# Shaping an Antibody Interface for a HIRAN Domain

A protein surface made largely of loops presents a mixed chemical problem. Charged side chains and exposed backbone groups need polar partners to replace the water they lose on binding, while the aromatic and aliphatic groups between them need close packing. The target here, a HIRAN domain-containing protein from the Terrabacteria group, offered such a surface to an antibody Fv. Every structure and outcome below was computed, and none was measured.

Target sequence: MANTASSICVVEETTVAGTRHVPGVAEMAEGYAKGERFSLVRDAANRFDPWAVEVRDGQDRRIGYVSCECNEFVGRLLDGGKSVEGRLTSREQVGAWCRLVMEVHLND

Starting Fv: VH: QVQLVQSGAEVKKPGASVKVSCKASGYTFTFHATNWVRQAPGQGLEWMGDILPAMDFIQYDKKFQGRVTMTRDTSISTAYMELSRLRSDDTAVYYCARGSSSSSMDGDLAVWGQGTTVTVSS VL: DIQMTQSPSFLSASVGDRVTITCRASQGISNYLAWYQQKPEKAPKRLIYAADDLSSGVPSRFSGSGSGTEFTLTISSLQPEDFATYYCQQDLDTPLTFGQGTKLEIK

Residues are numbered sequentially along each chain, not by an antibody convention. Each design was compared with the reference, meaning the best design so far, initially the starting Fv.

## 1. Heavy-chain F31Y

The heavy-chain F31Y design roughly kept its predicted affinity, and the reference stood. In CDR-H1, Phe31 had rested against target Cys68. Tyrosine preserved that contact, packed against target Asp49 and Ser67, and formed hydrogen bonds with Asp49 and Asn71. The new bonds may only have repaid the cost of stripping water from these polar groups.

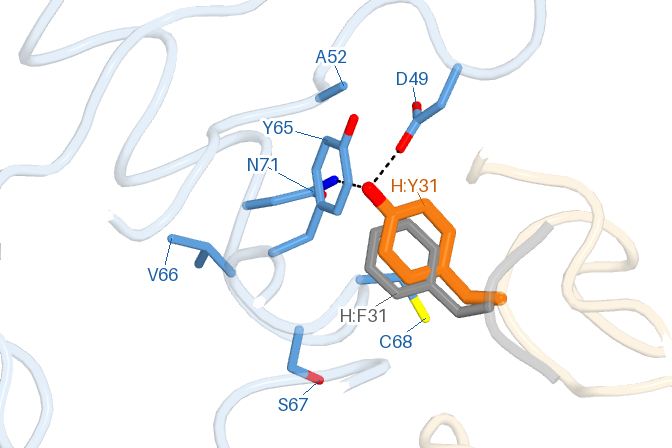
Heavy-chain F31Y, with the old side chain in gray, the new one in orange and target residues, including Asp49, Ser67, Cys68 and Asn71, in blue. Here and below, any dashes link polar atoms that lie close in one sampled model; the description keeps to bonds found in a majority of the models.

## 2. Heavy-chain L52T

When heavy-chain L52T was compared with the reference, its predicted binding was worse. Leu52 of CDR-H2 had only grazed target Gly18, yet the threonine design could not be placed reliably on the target. So slight a contact did not explain the loss, and leucine was retained.

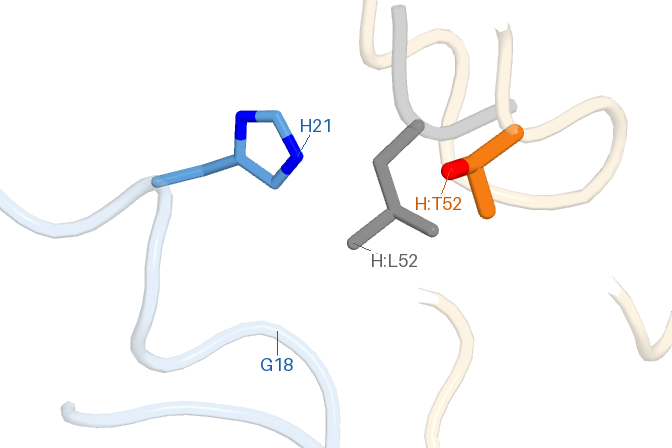
Heavy-chain L52T beside target Gly18 and His21.

## 3. Heavy-chain M105Y

With heavy-chain M105Y, modelled binding dropped. Met105 of CDR-H3 had lain against target Trp97 and made a backbone hydrogen bond to target Arg20. The tyrosine design had no dependable binding geometry and was set aside. A flexible methionine may have fitted a space that a rigid ring could not.

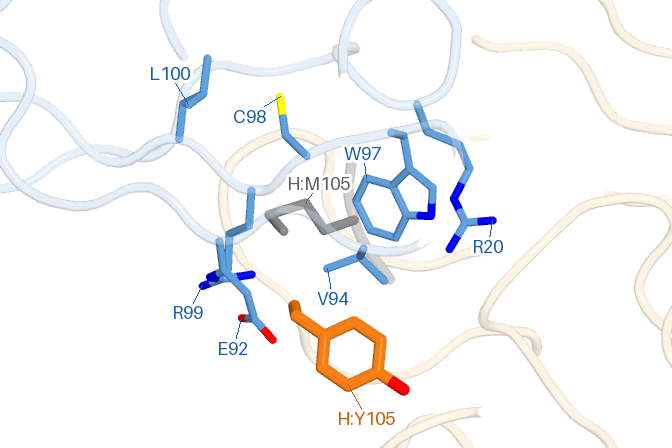
Heavy-chain M105Y laid onto the earlier design's pose, near target Arg20, Trp97, Cys98 and Arg99.

## 4. Heavy-chain L52H

The heavy-chain L52H design lost predicted affinity and was discarded. Leucine's glancing contact with target Gly18 gave way to an uncertain complex. Since both a small polar residue and a polar ring had fared worse here, leucine's shape or hydrophobicity probably mattered, perhaps in supporting CDR-H2.

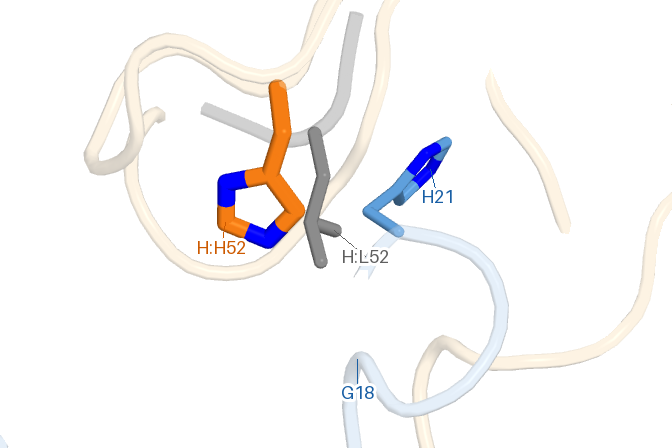
Heavy-chain L52H beside target Gly18 and His21.

## 5. Heavy-chain D106W

Set against the reference, heavy-chain D106W was predicted to bind about equally well. Asp106 of CDR-H3 had brushed target Arg20, Trp97 and Arg99, and tryptophan made only marginal contact with the two arginines. The large ring apparently found little to pack against, and aspartate stayed.

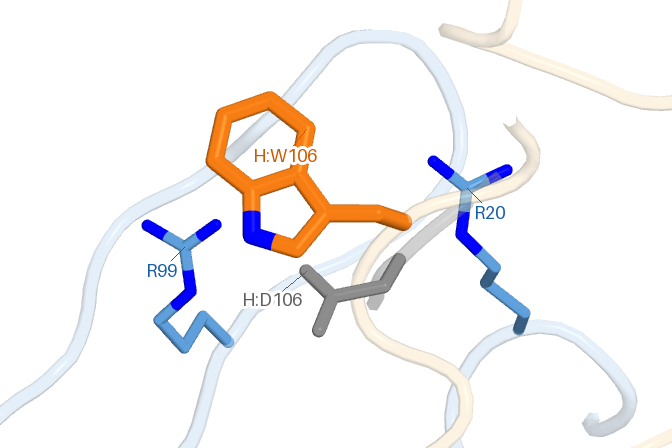
Heavy-chain D106W with target Arg20 and Arg99.

## 6. Light-chain Y32F

Light-chain Y32F lowered computed binding and was not kept. Tyr32 of CDR-L1 had formed a hydrogen bond with target Glu92 while leaning on target Val94. With phenylalanine, the arrangement of the complex became doubtful. Because the substitution removed only the hydroxyl, the bond to the carboxylate was the likely missing element.

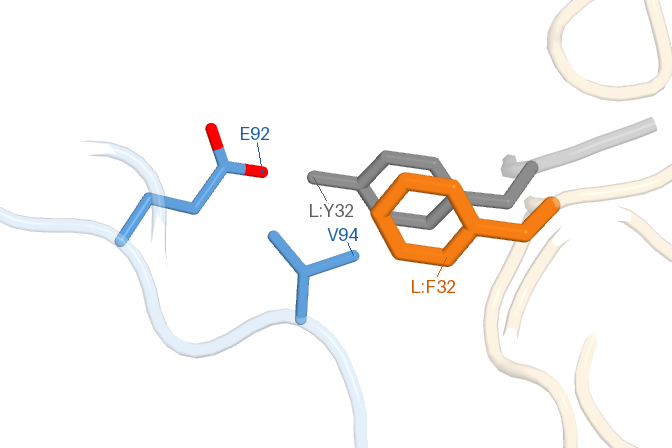
Light-chain Y32F with target Glu92 and Val94.

## 7. Light-chain D91W

The light-chain D91W design retained about the same predicted affinity, leaving the reference unchanged. Asp91 of CDR-L3 had made a backbone hydrogen bond to target Arg20, whereas tryptophan had no persistent contact with the target. That bond therefore seemed to contribute little on balance.

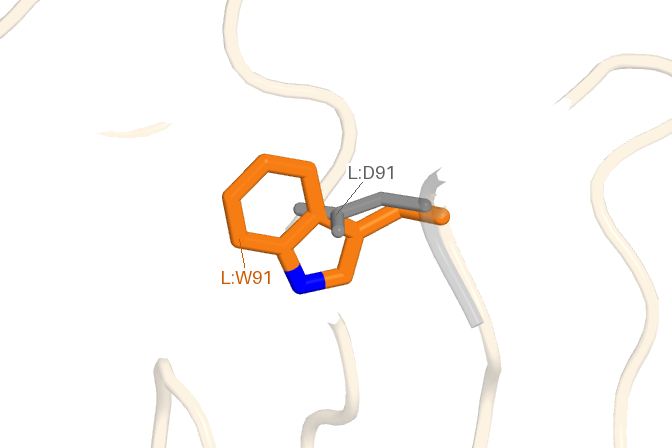
Light-chain D91W, with no target residue close enough to be drawn.

## 8. Light-chain D93L

Light-chain D93L was weighed against the reference, and its modelled binding was poorer. Asp93 of CDR-L3 had nestled against target Gly95 and Ala96, with a hydrogen bond to the Ala96 backbone. The leucine design yielded no trustworthy placement and was dropped. Leucine's side chain cannot form such a bond, which suggested that this target loop needed a polar partner.

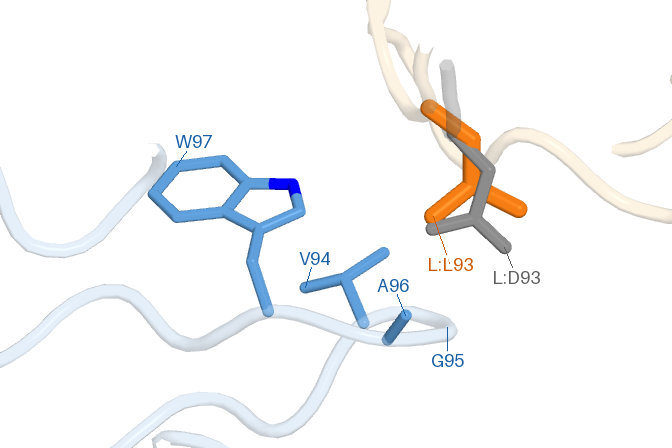
Light-chain D93L beside target Val94, Gly95, Ala96 and Trp97.

## 9. Light-chain Y32L

Predicted binding fell with light-chain Y32L, so tyrosine remained. Leucine lacked both the hydroxyl that had bonded to target Glu92 and the ring beside target Val94, and the complex could not be modelled with confidence. Together with Y32F, this implied that hydrophobic contact alone was insufficient here.

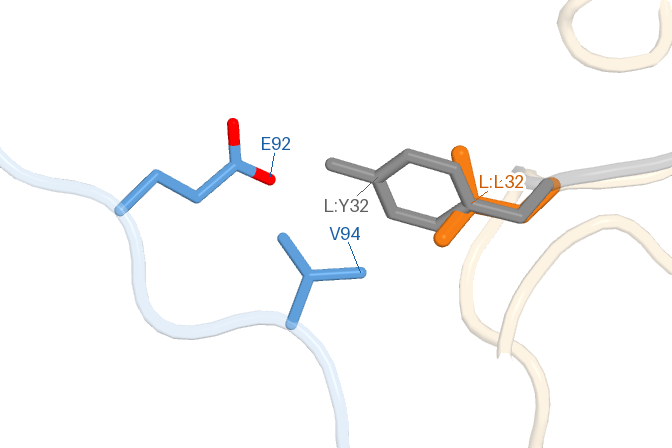
Light-chain Y32L laid onto the earlier design's pose, with target Glu92 and Val94.

## 10. Heavy-chain D50K

The heavy-chain D50K design lost computed affinity and was rejected. Asp50 of CDR-H2 had formed a hydrogen bond with target His21, but lysine left the binding mode unresolved. A longer, positively charged side chain plausibly broke that bond and may also have been repelled by the adjacent target Arg20.

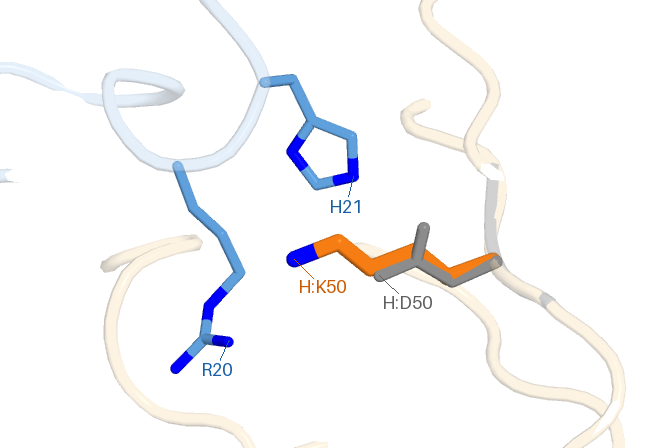
Heavy-chain D50K laid onto the earlier design's pose, with target Arg20 and His21.

## 11. Light-chain L92N

Compared with the reference, light-chain L92N was judged about equivalent in predicted binding and was not adopted. Leu92 of CDR-L3 had packed against target Val94 and Gly95 and made a backbone hydrogen bond to target Trp97. Asparagine merely skimmed these residues. Loosening the contacts cost little, so leucine had probably gained little from them.

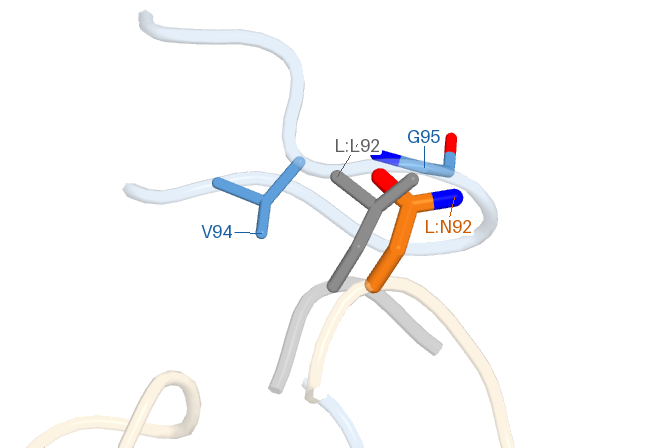
Light-chain L92N with target Val94 and Gly95.

## 12. Heavy-chain S104M

With heavy-chain S104M, modelled binding held roughly steady, and serine was kept. Ser104 of CDR-H3 had scarcely reached target Trp97, while methionine packed against target Thr15, Trp97 and Arg99. The cost of ordering a long, flexible side chain may have offset the added contact.

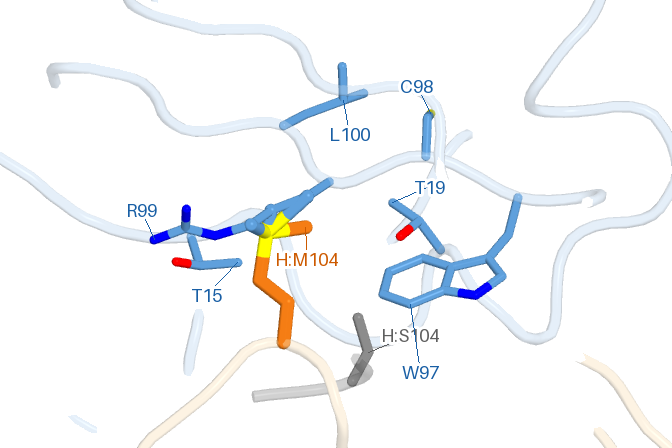
Heavy-chain S104M, with the old binder laid onto the new pose, near target Thr15, Trp97 and Arg99.

## 13. Light-chain S30R

The light-chain S30R design gained predicted affinity and became the reference. Ser30 of CDR-L1 had made no lasting contact with the target, but arginine formed a salt bridge with target Glu92. Its length and positive charge probably explained the gain, giving another partner to the carboxylate already engaged by light-chain Tyr32 without sacrificing an existing contact.

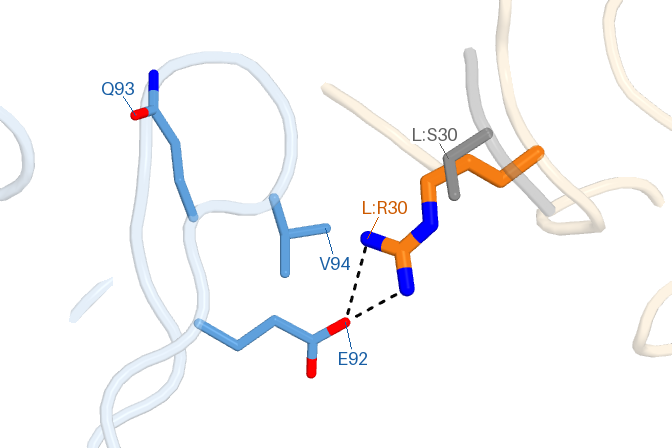
Light-chain S30R with target Glu92, Gln93 and Val94.

## 14. Heavy-chain A54I

Heavy-chain A54I was assessed against the reference carrying light-chain S30R, and its predicted binding was better. Ala54 of CDR-H2 had made a backbone hydrogen bond to target Asn46 and rested on target Asp49. Isoleucine packed against target Tyr65 instead.

Other contacts shifted too. Heavy-chain Thr30 met target Phe48, and heavy-chain Leu52 and Met55 settled against target His21, while heavy-chain Phe57 lost its packing with target Gly18 and Tyr65. The benefit could have come from placing a larger aliphatic group against an aromatic ring, from this wider repacking, or from both. The design became the new reference.

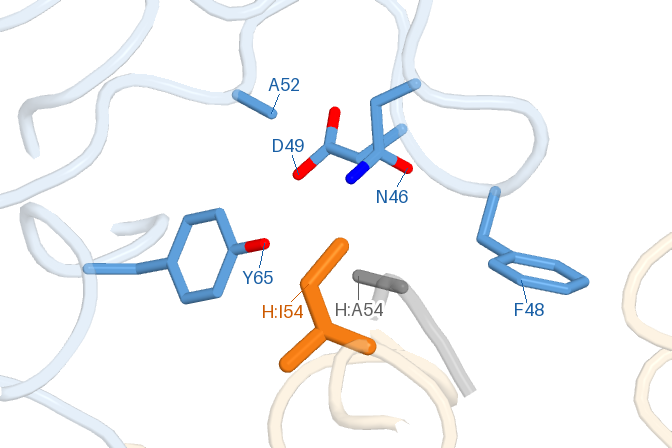
Heavy-chain A54I among target Asn46, Phe48, Asp49 and Tyr65.

## 15. Light-chain L92Y

When light-chain L92Y was added, computed binding rose, and the substitution was carried forward. Like leucine, tyrosine packed against target Val94 and Gly95. The backbone hydrogen bond to target Trp97 disappeared, however, as did the packing of light-chain Asp93 against target Ala96. The contacts alone thus did not explain the gain, although a flat ring may have covered the exposed backbone at glycine more effectively.

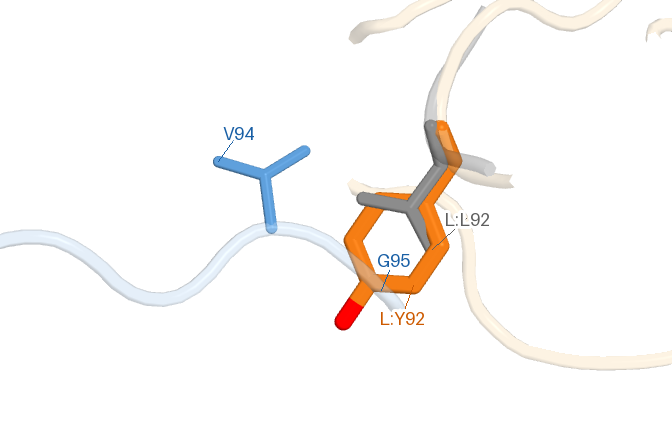
Light-chain L92Y with target Val94 and Gly95.

## The resulting design

The best design combined heavy-chain A54I with light-chain S30R and L92Y. It was predicted to bind far better than the starting Fv, and its interface was modelled with confidence.

Final Fv: VH: QVQLVQSGAEVKKPGASVKVSCKASGYTFTFHATNWVRQAPGQGLEWMGDILPIMDFIQYDKKFQGRVTMTRDTSISTAYMELSRLRSDDTAVYYCARGSSSSSMDGDLAVWGQGTTVTVSS VL: DIQMTQSPSFLSASVGDRVTITCRASQGIRNYLAWYQQKPEKAPKRLIYAADDLSSGVPSRFSGSGSGTEFTLTISSLQPEDFATYYCQQDYDTPLTFGQGTKLEIK

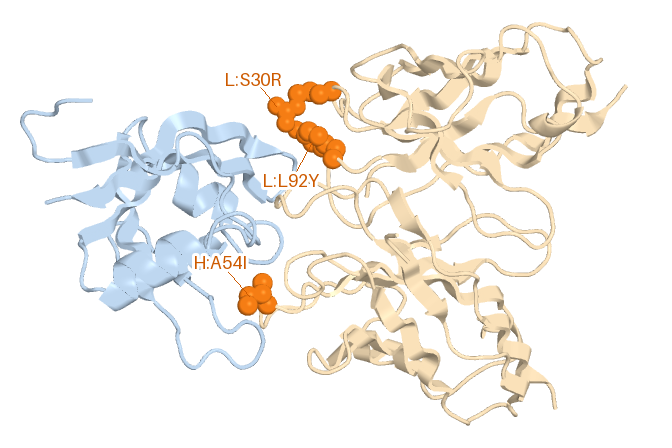
The whole final complex, with the target in pale blue, the binder in pale orange and the side chains that differ from the start as orange spheres.

## What this target wanted from a binder

Along target Glu92 to Ala96, the predictions favored specific polar partners alongside aromatic packing. Light-chain Arg30 supplied a long cation and light-chain Tyr32 a hydroxyl, both directed at target Glu92. Light-chain position 92 did best with tyrosine over target Val94 and Gly95, and light-chain Asp93 provided a short hydrogen-bond acceptor for the target Ala96 backbone.

Around target Arg20, His21 and Tyr65, they favored a carboxylate amid hydrophobic side chains. In the final model, heavy-chain Asp50 paired with Arg20 and His21, heavy-chain Leu52 and Ile54 covered His21 and Tyr65 respectively, and the flexible heavy-chain Met105 lay against target Arg20, Cys98 and Arg99. Heavy-chain Phe31, for which tyrosine served about as well, extended the interface to target Cys68. Heavy-chain Met55 and Phe57 also packed against target His21, and heavy-chain Asp56 formed a salt bridge with target Arg62, but these positions were not varied.

Extra bulk at heavy-chain positions 104 and 106 or light-chain position 91 brought no clear predicted benefit. The predictions argued against reversing the charge at heavy-chain position 50, placing threonine or histidine at heavy-chain position 52, putting tyrosine at heavy-chain position 105, and exchanging the hydrogen-bonding side chains at light-chain positions 32 and 93 for purely hydrophobic ones.